Mutating a nanobody against a bacterial urease complex component

The target is a component of a bacterial urease complex, or possibly one domain of it. The site is a patch of helices and adjoining loops, where acidic side chains lie among lysines, asparagines and hydrophobic residues.

Target sequence: MKKQKLISNQMEKHTIATKMQKTNLKSLSRFMQILDGSFPSGVFVHSFGLEPHILKEKVKDINSLKIYLENLIIDQYSKIEFVYVKKVYEALEKEKLNLVKKLDNELGTYLTFEFAKASRDIGQNYFAQIKNLASKDIVKEYFSLIENKFCIGNEIIVLSVMAFDMDICLEDFIVMWTKKNLINIAVTTLKISRIKPSEIQKMLFEIDEILEKFDYKNIKNKITNFNPLFEEIIFAHKNLEPKLFVT

Starting nanobody: QVQLVESGGGSVQAGGSLRLSCAASGSTFIFRTAGWYRQAPGKQRELVAAILPDGDTIYADFVKGRFTISRDNAKNTVYLQMNSLKPEDTAVYYCKAFIKNRNSSGGGQDYWGQGTQVTVSS

Folding the sequences together gives this model.
Amino acid sequence: MKKQKLISNQMEKHTIATKMQKTNLKSLSRFMQILDGSFPSGVFVHSFGLEPHILKEKVKDINSLKIYLENLIIDQYSKIEFVYVKKVYEALEKEKLNLVKKLDNELGTYLTFEFAKASRDIGQNYFAQIKNLASKDIVKEYFSLIENKFCIGNEIIVLSVMAFDMDICLEDFIVMWTKKNLINIAVTTLKISRIKPSEIQKMLFEIDEILEKFDYKNIKNKITNFNPLFEEIIFAHKNLEPKLFVT
Amino acid sequence: QVQLVESGGGSVQAGGSLRLSCAASGSTFIFRTAGWYRQAPGKQRELVAAILPDGDTIYADFVKGRFTISRDNAKNTVYLQMNSLKPEDTAVYYCKAFIKNRNSSGGGQDYWGQGTQVTVSS
């Protein structure tokens, strides 16, 4: 009786339970503050790892901007950044701090030079602003490794660790982080294109279909494939040295 | 109320060995991350070695296998075995531990020892 009543209540309260699971209101409010465009992260212009001439070549109108951003999600974020965030969350849950350190220091080897530089620079700016806001011991200990220069402090690693500290679930973090980056990239194109601001807002709503349909439960555990966009960027900067990883 | 007490410092000839110890006083503390830092005159304090909550260790590049950090959780003590010492290792060595009090409503925090002098003569 009690078990059957609970099941019935959970089906009817699915939306309410979802809101309660997503509504640590304090965490939502605080993370919106951190991700806001006015947050002093140094994120504007060149801070997204894309060179302006590459954006100018690939973005000619609102349709090409949409295609570019969709490919960024499908062909790069889902294959690299989302994999790393998943691994970071798993490592933090198991209190494997050395694994978080290894993931942070390894991430840049899979990024182009410009992406890796932006990730490092923006991540250090975020760290400087948030390092004293952590509540969980494992998060404070990770930030100490950045302070002592044993961790690079890549942007997505720093932000995902902070999201974990605030009890933001993996899927919510991925959506918020991705949307923040898409907005910032799209706004940057206003300087180099004739795209209207209203077109950008509509296009950003349309891209949410990809984030809605993405299979967050089946994020890969390993980085396996290259795509034309990823390979072009990665191999154009052959001055990246391979990192020998010894566990 | 937590006090970290270092011991085992002193003077030694180049190539010699020292073993540093850092013990926490207090009854209900849990060590998490613990480690050793050093500071030579006119230089910034730098991490030498750390042992993480899961028992994994990290070492600064200059250690090059000469030092070994270990921890005895039953005694709330962290050790640094220092072999093949060089004059460049001369510094004040500080113990640092991230400690959680089981009875505290807050999270853990870092505590520092007072430091112990290590002098390596050529």
């Amino acid at each position: 009786m009690k078990k059957q009543k609970l099941i019935s209540n959970q089906m009817e309260k699915h939306t309410i339970a979802t809101k309660m699971q997503k509504t640590n209101l304090k965490s939502l409010s605080r993370f919106m503050q951190i991700l806001d465009g006015s947050f002093p992260s140094g994120v504007f212009v060149h801070s997204f790892g894309l060179e302006p001439h590459i954006l100018k070549e690939k973005v000619k109108d609102i349709n090409s901007l949409k295609i570019y951003l969709e490919n960024l999600i499908i062909d790069q974020y889902s294959k690299i950044e989302f994999v790393y965030v998943k691994k970071v969350y798993e490592a933090l849950e198991k209190e494997k701090l050395n694994l978080v350190k290894k993931l942070d220091n390894e991430l840049g080897t899979y990024l182009t030079f410009e992406f890796a530089k932006a990730s490092r620079d923006i991540g250090q700016n975020y760290f400087a602003q948030i390092k004293n806001l952590a509540s969980k011991d494992i998060v404070k200990e990770y930030f100490s490794l950045i302070e002592n220069k044993f961790c690079i402090g890549n942007e997505i690693i720093v932000l995902s660790v902070m999201a974990f500290d605030m009890d933001i679930c993996l899927e919510d973090f991925i959506v918020m982080w991705t949307k923040k980056n898409l907005i910032n990239i799209a706004v940057t194109t206003l300087k180099i294109s004739r795209i209207k601001p209203s077109e950008i807002q509509k296009m950003l709503f349309e891209i949410d279909e990809i984030l809605e349909k993405f299979d967050y439960k089946n994020i890969k555990n390993k980085i396996t494939n290259f795509n034309p966009l990823f390979e072009e960027i990665i191999f154009a900067h052959k001055n990246l040295e391979p990192k020998l990883f010894v566990t | 109320q937590v006090q970290l007490v270092e011991s085992g410092g002193g003077s030694v000839q180049a190539g010699g060995s020292l073993r540093l110890s850092c013990a926490a006083s207090g009854s209900t503390f849990i060590f998490r991350t613990a480690g050793w830092y050093r500071q030579a005159p006119g230089k910034q304090r730098e991490l030498v070695a750390a042992i993480l909550p899961d028992g994994d260790t990290i070492y600064a590049d200059f250690v090059k296998g000469r030092f070994t950090i270990s921890r005895d959780n039953a005694k709330n003590t962290v050790y640094l075995q220092m072999n093949s010492l060089k004059p460049e290792d001369t510094a004040v060595y500080y113990c640092k531990a991230f400690i959680k009090n089981r009875n505290s409503s807050g999270g853990g925090q870092d505590y520092w020892g007072q430091g112990t002098q290590v002098t390596v003569s050529s």

Residues are numbered sequentially along each chain, not by an antibody scheme. Nothing here is measured in a lab: every structure and every effect comes from a computed prediction. Each step mutates the working design, the best so far, and mutations carry forward only where stated. Mutated residues always belong to the binder.

1. Q: R32Q and F98M come together. In CDR1, R32 forms salt bridges with target E95, D137 and E141, while F98 in CDR3 rests against target D137, K140 and E141. Is the pair predicted to be affinity-enhancing, affinity-reducing or affinity-neutral?
A: Affinity-reducing, by a large predicted margin. The variant cannot be placed reliably on the target. Losing a positive charge among acidic residues may matter, but the two mutations cannot be judged separately.

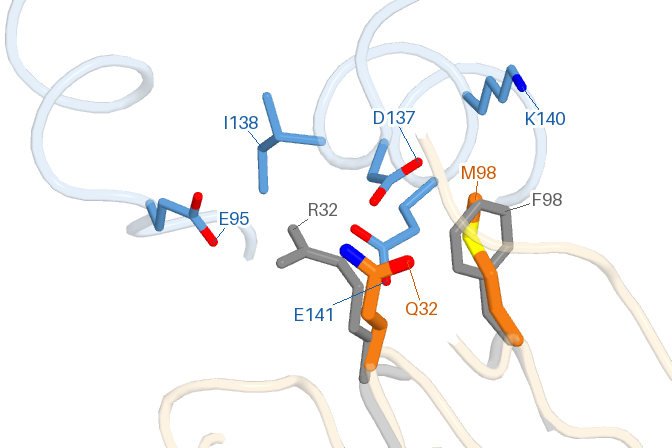
R32Q and F98M overlaid on the earlier pose, with old side chains gray, new ones orange, and target E95, D137, K140 and E141 blue. In every panel, a dashed line is a polar contact in that particular model; the text goes by what most predictions agree on, which may be fewer bonds.

2. Q: P53A and D56Y both alter CDR2. P53 only grazes target L97 and E141, whereas D56 lies against target N98 and hydrogen-bonds to it. Will the pair let the modelled binder engage the target more strongly?
A: No, less strongly, according to the prediction. A53 just brushes E141, and Y56 meets N98 without the hydrogen bond. That loss is a plausible cause, though removing the proline could also contribute.

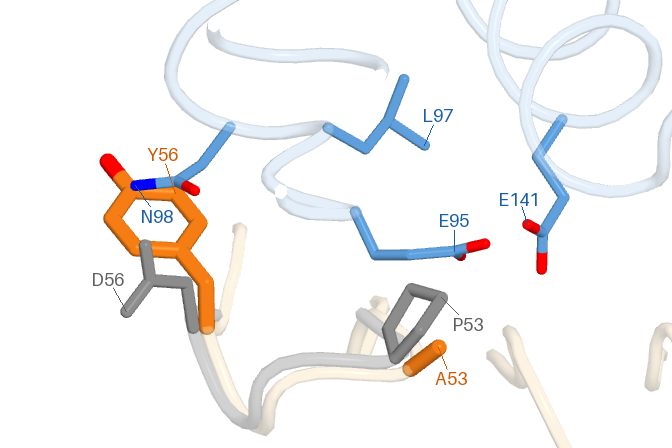
P53A and D56Y with target E95, L97, N98 and E141.

3. Q: G108P replaces a CDR3 glycine whose backbone hydrogen-bonds to target D137 and K140. Does this variant enhance predicted binding?
A: No, it greatly reduces predicted binding, and no dependable bound arrangement emerges. Proline restricts the backbone and lacks an amide hydrogen, so it probably disturbs the loop shape behind those bonds.

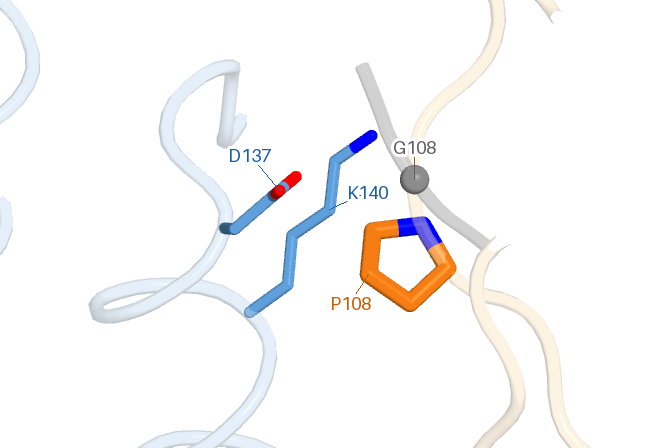
G108P with target D137 and K140.

4. Q: F98L and G107P both change CDR3. F98 sits against target D137, K140 and E141, and G107 skims D137 and K140. Is the pair likely to strengthen binding?
A: Yes, predicted binding improves, and both mutations enter the working design. L98 contacts D137 and E141, while P107 lightly touches target S135, D137 and K140. Leucine may fit more comfortably, or proline may steady the loop, but neither can be credited alone.

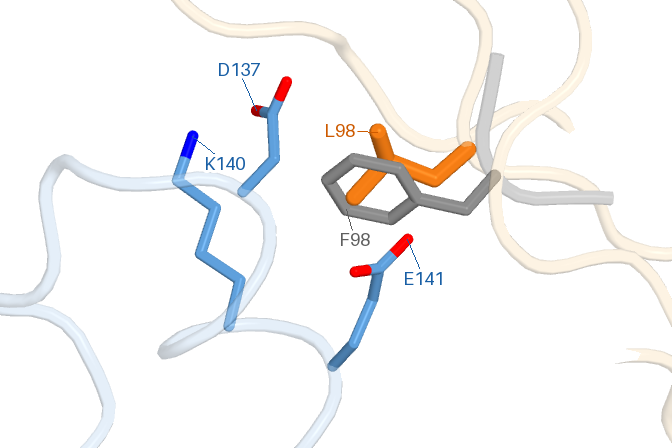
F98L with target D137, K140 and E141.

5. Q: G108N changes the glycine whose backbone now hydrogen-bonds only to target D137. Would you classify its predicted effect as affinity-enhancing, affinity-reducing or neutral?
A: Strongly affinity-reducing in the model, with no trustworthy placement. Asparagine keeps the amide hydrogen that proline lacks, which suggests that this position depends on glycine's small size or backbone freedom.

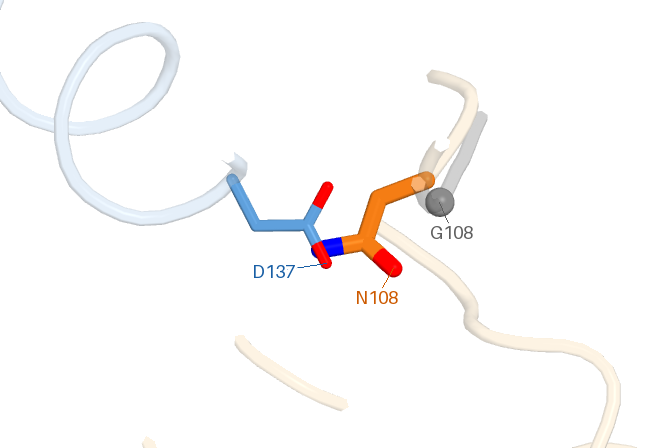
G108N overlaid on the earlier pose, with target D137.

6. Q: R32K swaps the arginine bridging target E95, D137 and E141 for another positive residue. How would you categorise its expected effect on affinity?
A: Affinity-reducing, and the predicted loss is large. The binding geometry becomes uncertain. Charge alone seems insufficient: arginine's broad guanidinium group can engage several carboxylates at once, which is harder for lysine's single amino group.

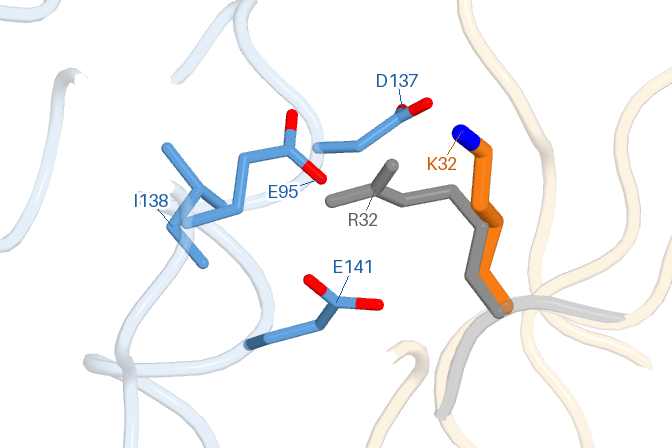
R32K overlaid on the earlier pose, with target E95, D137 and E141.

7. Q: D54S replaces a CDR2 aspartate that makes only glancing contact with target E95, K96 and L97. Will it let the modelled binder engage more strongly?
A: No, far less strongly in the prediction, and without a reliable pose. Such faint contacts do not explain so large a drop. One possibility is that the negative charge attracts K96 from a distance.

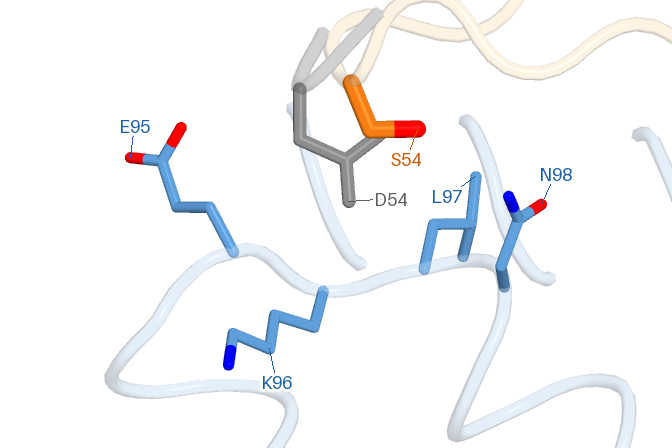
D54S with target E95, K96, L97 and N98.

8. Q: D54E lengthens that same aspartate, at the fringe of target E95, K96 and L97, by one carbon. Does this variant enhance predicted binding?
A: Yes, it enhances predicted binding and joins the working design. E54 lies against K96 and L97 and hydrogen-bonds to the backbone of target L97 and N98. Binder P53 also settles against L97. The extra length probably brings the carboxylate within reach of that backbone.

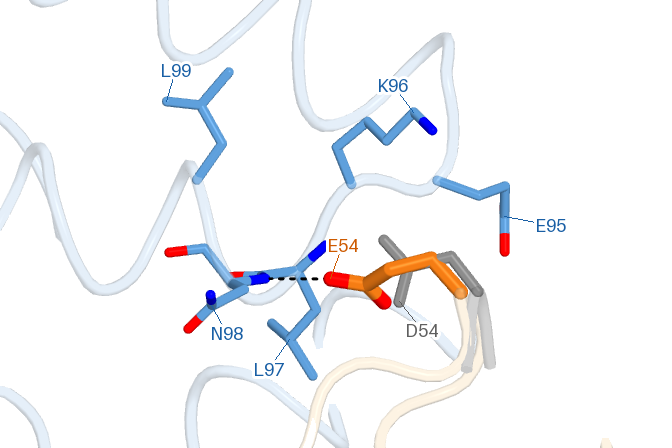
D54E with target E95, K96, L97, N98 and L99.

9. Q: L98R and P107I revisit CDR3. L98 currently contacts target D137, K140 and E141, and P107 brushes target S135, D137 and K140. Is the pair likely to strengthen binding?
A: No, it is predicted to weaken binding greatly, leaving the pose unresolved. Despite the nearby acids, arginine might be crowded or repelled by K140, and isoleucine might loosen the loop. This step cannot distinguish those effects.

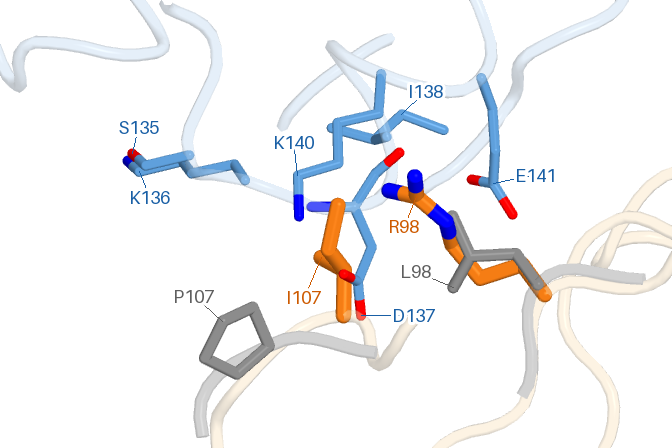
L98R and P107I overlaid on the earlier pose, with target S135, D137, K140 and E141.

10. Q: L52N puts a polar amide in place of the CDR2 leucine resting on target L97 and N98. How would you classify its predicted effect?
A: Heavily affinity-reducing, as computed. The binder shifts: N52 now meets target F150, binder T33 meets target N148 and F150, and binder L47 meets target K149. Meanwhile, binder R32 loses its salt bridges to target E95 and D137. Leucine's hydrophobic contact with L97 probably helps hold the whole interface in register.

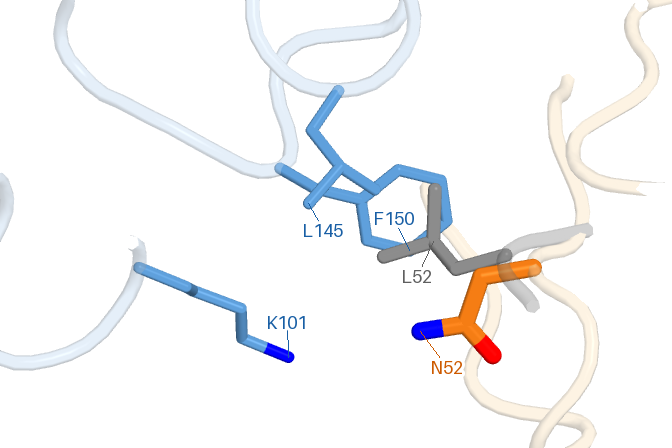
L52N with target K101, L145 and F150, the old binder overlaid on the new pose.

11. Q: E54Y puts an aromatic ring where glutamate touches target K96 and L97 and bonds to the backbone of target L97 and N98. Is it expected to be affinity-enhancing, affinity-reducing or affinity-neutral?
A: Affinity-reducing, with a steep predicted fall and no convincing placement. Tyrosine and serine differ widely in size, yet both fare badly here, which points to the missing carboxylate.

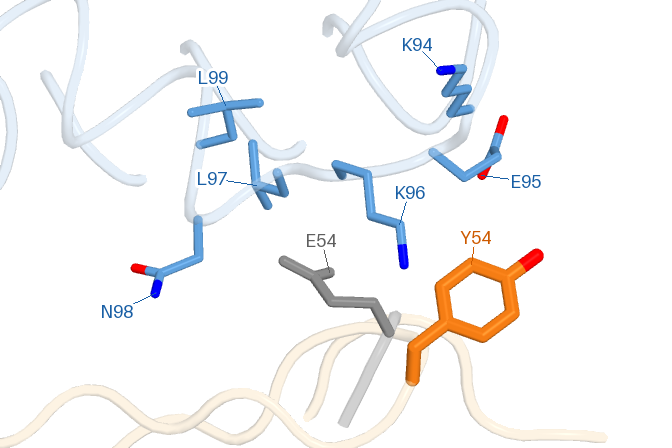
E54Y overlaid on the earlier pose, with target K96, L97 and N98.

12. Q: Y59G removes a CDR2 side chain from a position that scarcely reaches target F150. Will it let the modelled binder engage more strongly?
A: No, about as strongly by prediction, so Y59 stays. G59 remains in faint contact with F150, suggesting that the ring adds little. Binder K100 loses its salt bridge to target D137, with no evident net cost.

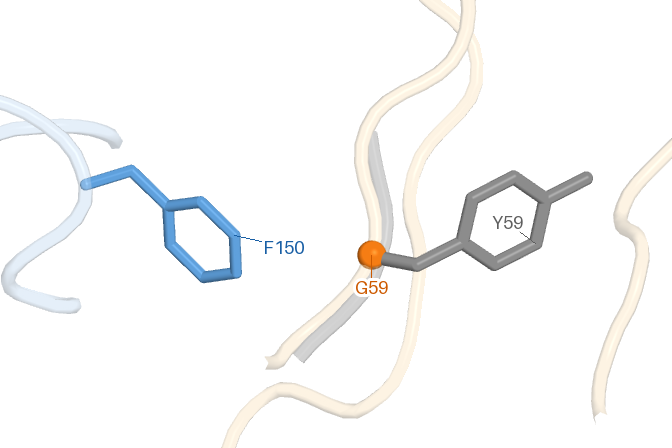
Y59G with target F150.

13. Q: R32H places histidine where arginine pairs with target E95, D137 and E141. Does this variant enhance predicted binding?
A: No, it sharply reduces predicted binding, and the complex cannot be modelled with confidence. Histidine is shorter and mostly uncharged at neutral pH, so it probably cannot span the three acids.

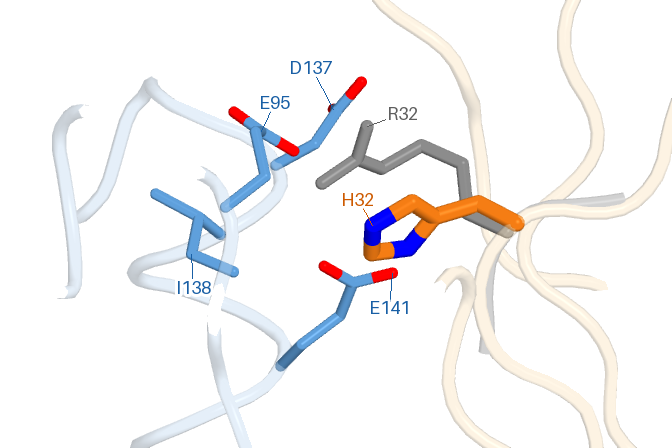
R32H overlaid on the earlier pose, with target E95, D137 and E141.

14. Q: I58F enlarges a CDR2 residue lying against target K101 and F150, while L98V shortens the CDR3 residue against target D137, K140 and E141. Is the pair likely to strengthen binding?
A: No, much weaker binding is predicted, and the new contacts are uncertain. Phenylalanine may crowd its neighbours or valine may leave a gap, but neither is tested alone.

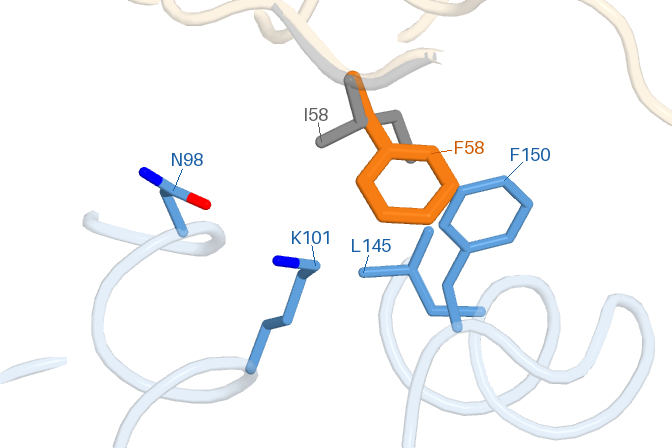
I58F overlaid on the earlier pose, with target N98, K101, L145 and F150.

15. Q: R32D reverses the charge of the residue bridging target E95, D137 and E141. Would you classify its predicted effect as affinity-enhancing, affinity-reducing or neutral?
A: Severely affinity-reducing in the prediction, with no credible bound position. Aspartate probably repels the acidic cluster and, like the other replacements here, lacks arginine's guanidinium group.

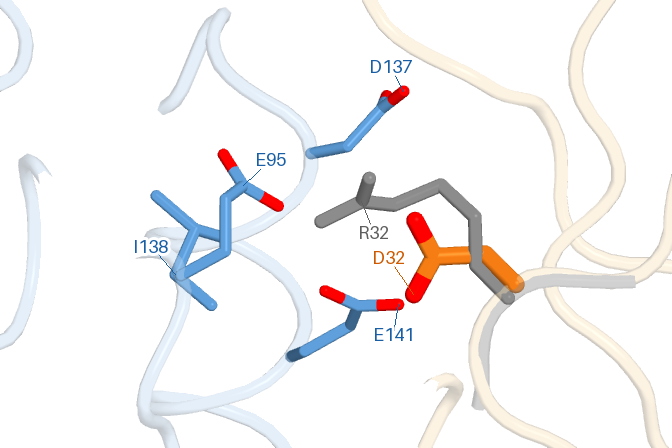
R32D overlaid on the earlier pose, with target E95, D137 and E141.

16. Q: G108H adds a ring where the CDR3 backbone hydrogen-bonds to target D137. How would you categorise its expected effect on affinity?
A: Affinity-reducing, by a wide computed margin, and the binder's position is left in doubt. As with proline and asparagine, the likely problem is that a side chain disrupts the loop's close approach.

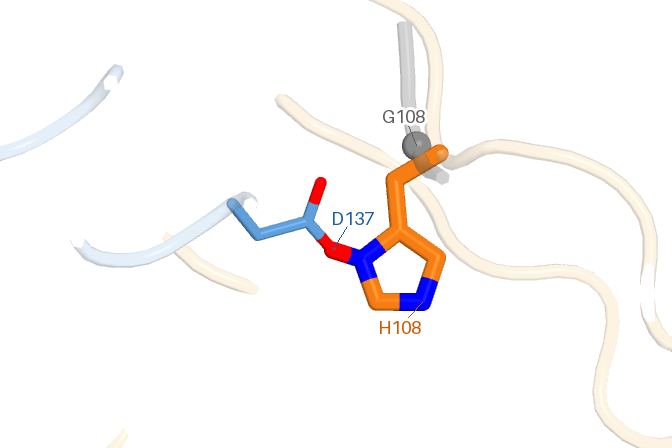
G108H with target D137.

17. Q: P53V replaces the CDR2 proline that now rests against target L97 and E141. Will it let the modelled binder engage more strongly?
A: Yes, more strongly by prediction, and V53 enters the working design. It only lightly touches target E95, L97, I138 and E141, so the contacts do not explain the gain. Releasing proline's backbone constraint may help neighbouring residues settle.

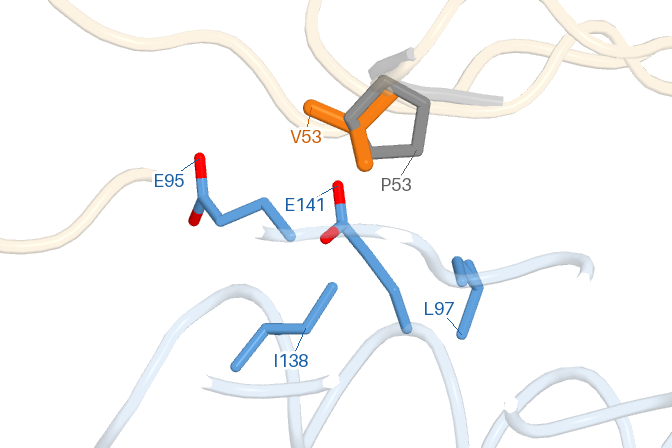
P53V with target E95, L97, I138 and E141.

The best design overall carries P53V, D54E, F98L and G107P. It is predicted to bind far better than the starting nanobody, and its interface is modelled with confidence.

Final sequence: QVQLVESGGGSVQAGGSLRLSCAASGSTFIFRTAGWYRQAPGKQRELVAAILVEGDTIYADFVKGRFTISRDNAKNTVYLQMNSLKPEDTAVYYCKALIKNRNSSGPGQDYWGQGTQVTVSS

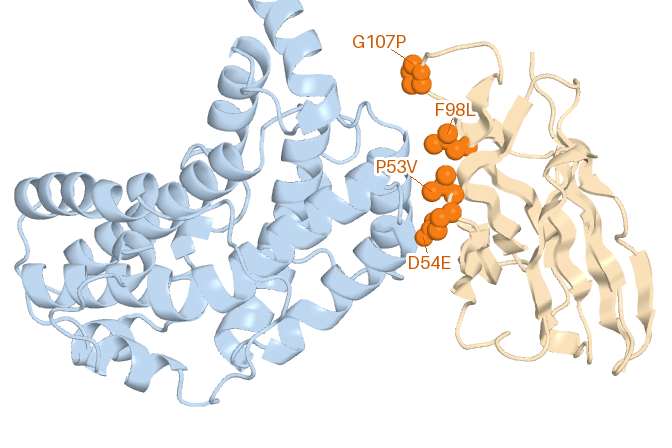
The final complex, with the target pale blue, the binder pale orange and the side chains that differ from the start as orange spheres.

Against the target's acidic cluster of E95, D137 and E141, the predictions favor arginine at binder position 32, where even lysine is a poor substitute. They also favor glycine at 108, whose backbone bonds to target D137. In CDR2, they favor leucine at 52 against target L97, valine over proline at 53, and glutamate at 54, long enough to reach the backbone of target L97 and N98. Binder L98 and P107 are supported only as a pair.

Other contacts persist without being tested singly. Binder T33, Y37 and D56 hydrogen-bond to target E141, N148 and N98 respectively, binder L47 and I58 give target F150 hydrophobic partners, and binder K100 pairs with target D137.

The predictions argue against replacing the binder's R32, adding a side chain at 108, making 52 polar or removing the acid at 54. They also caution against treating a lightly touching residue as free to change: position 59 tolerates glycine, but serine at 54 costs a great deal.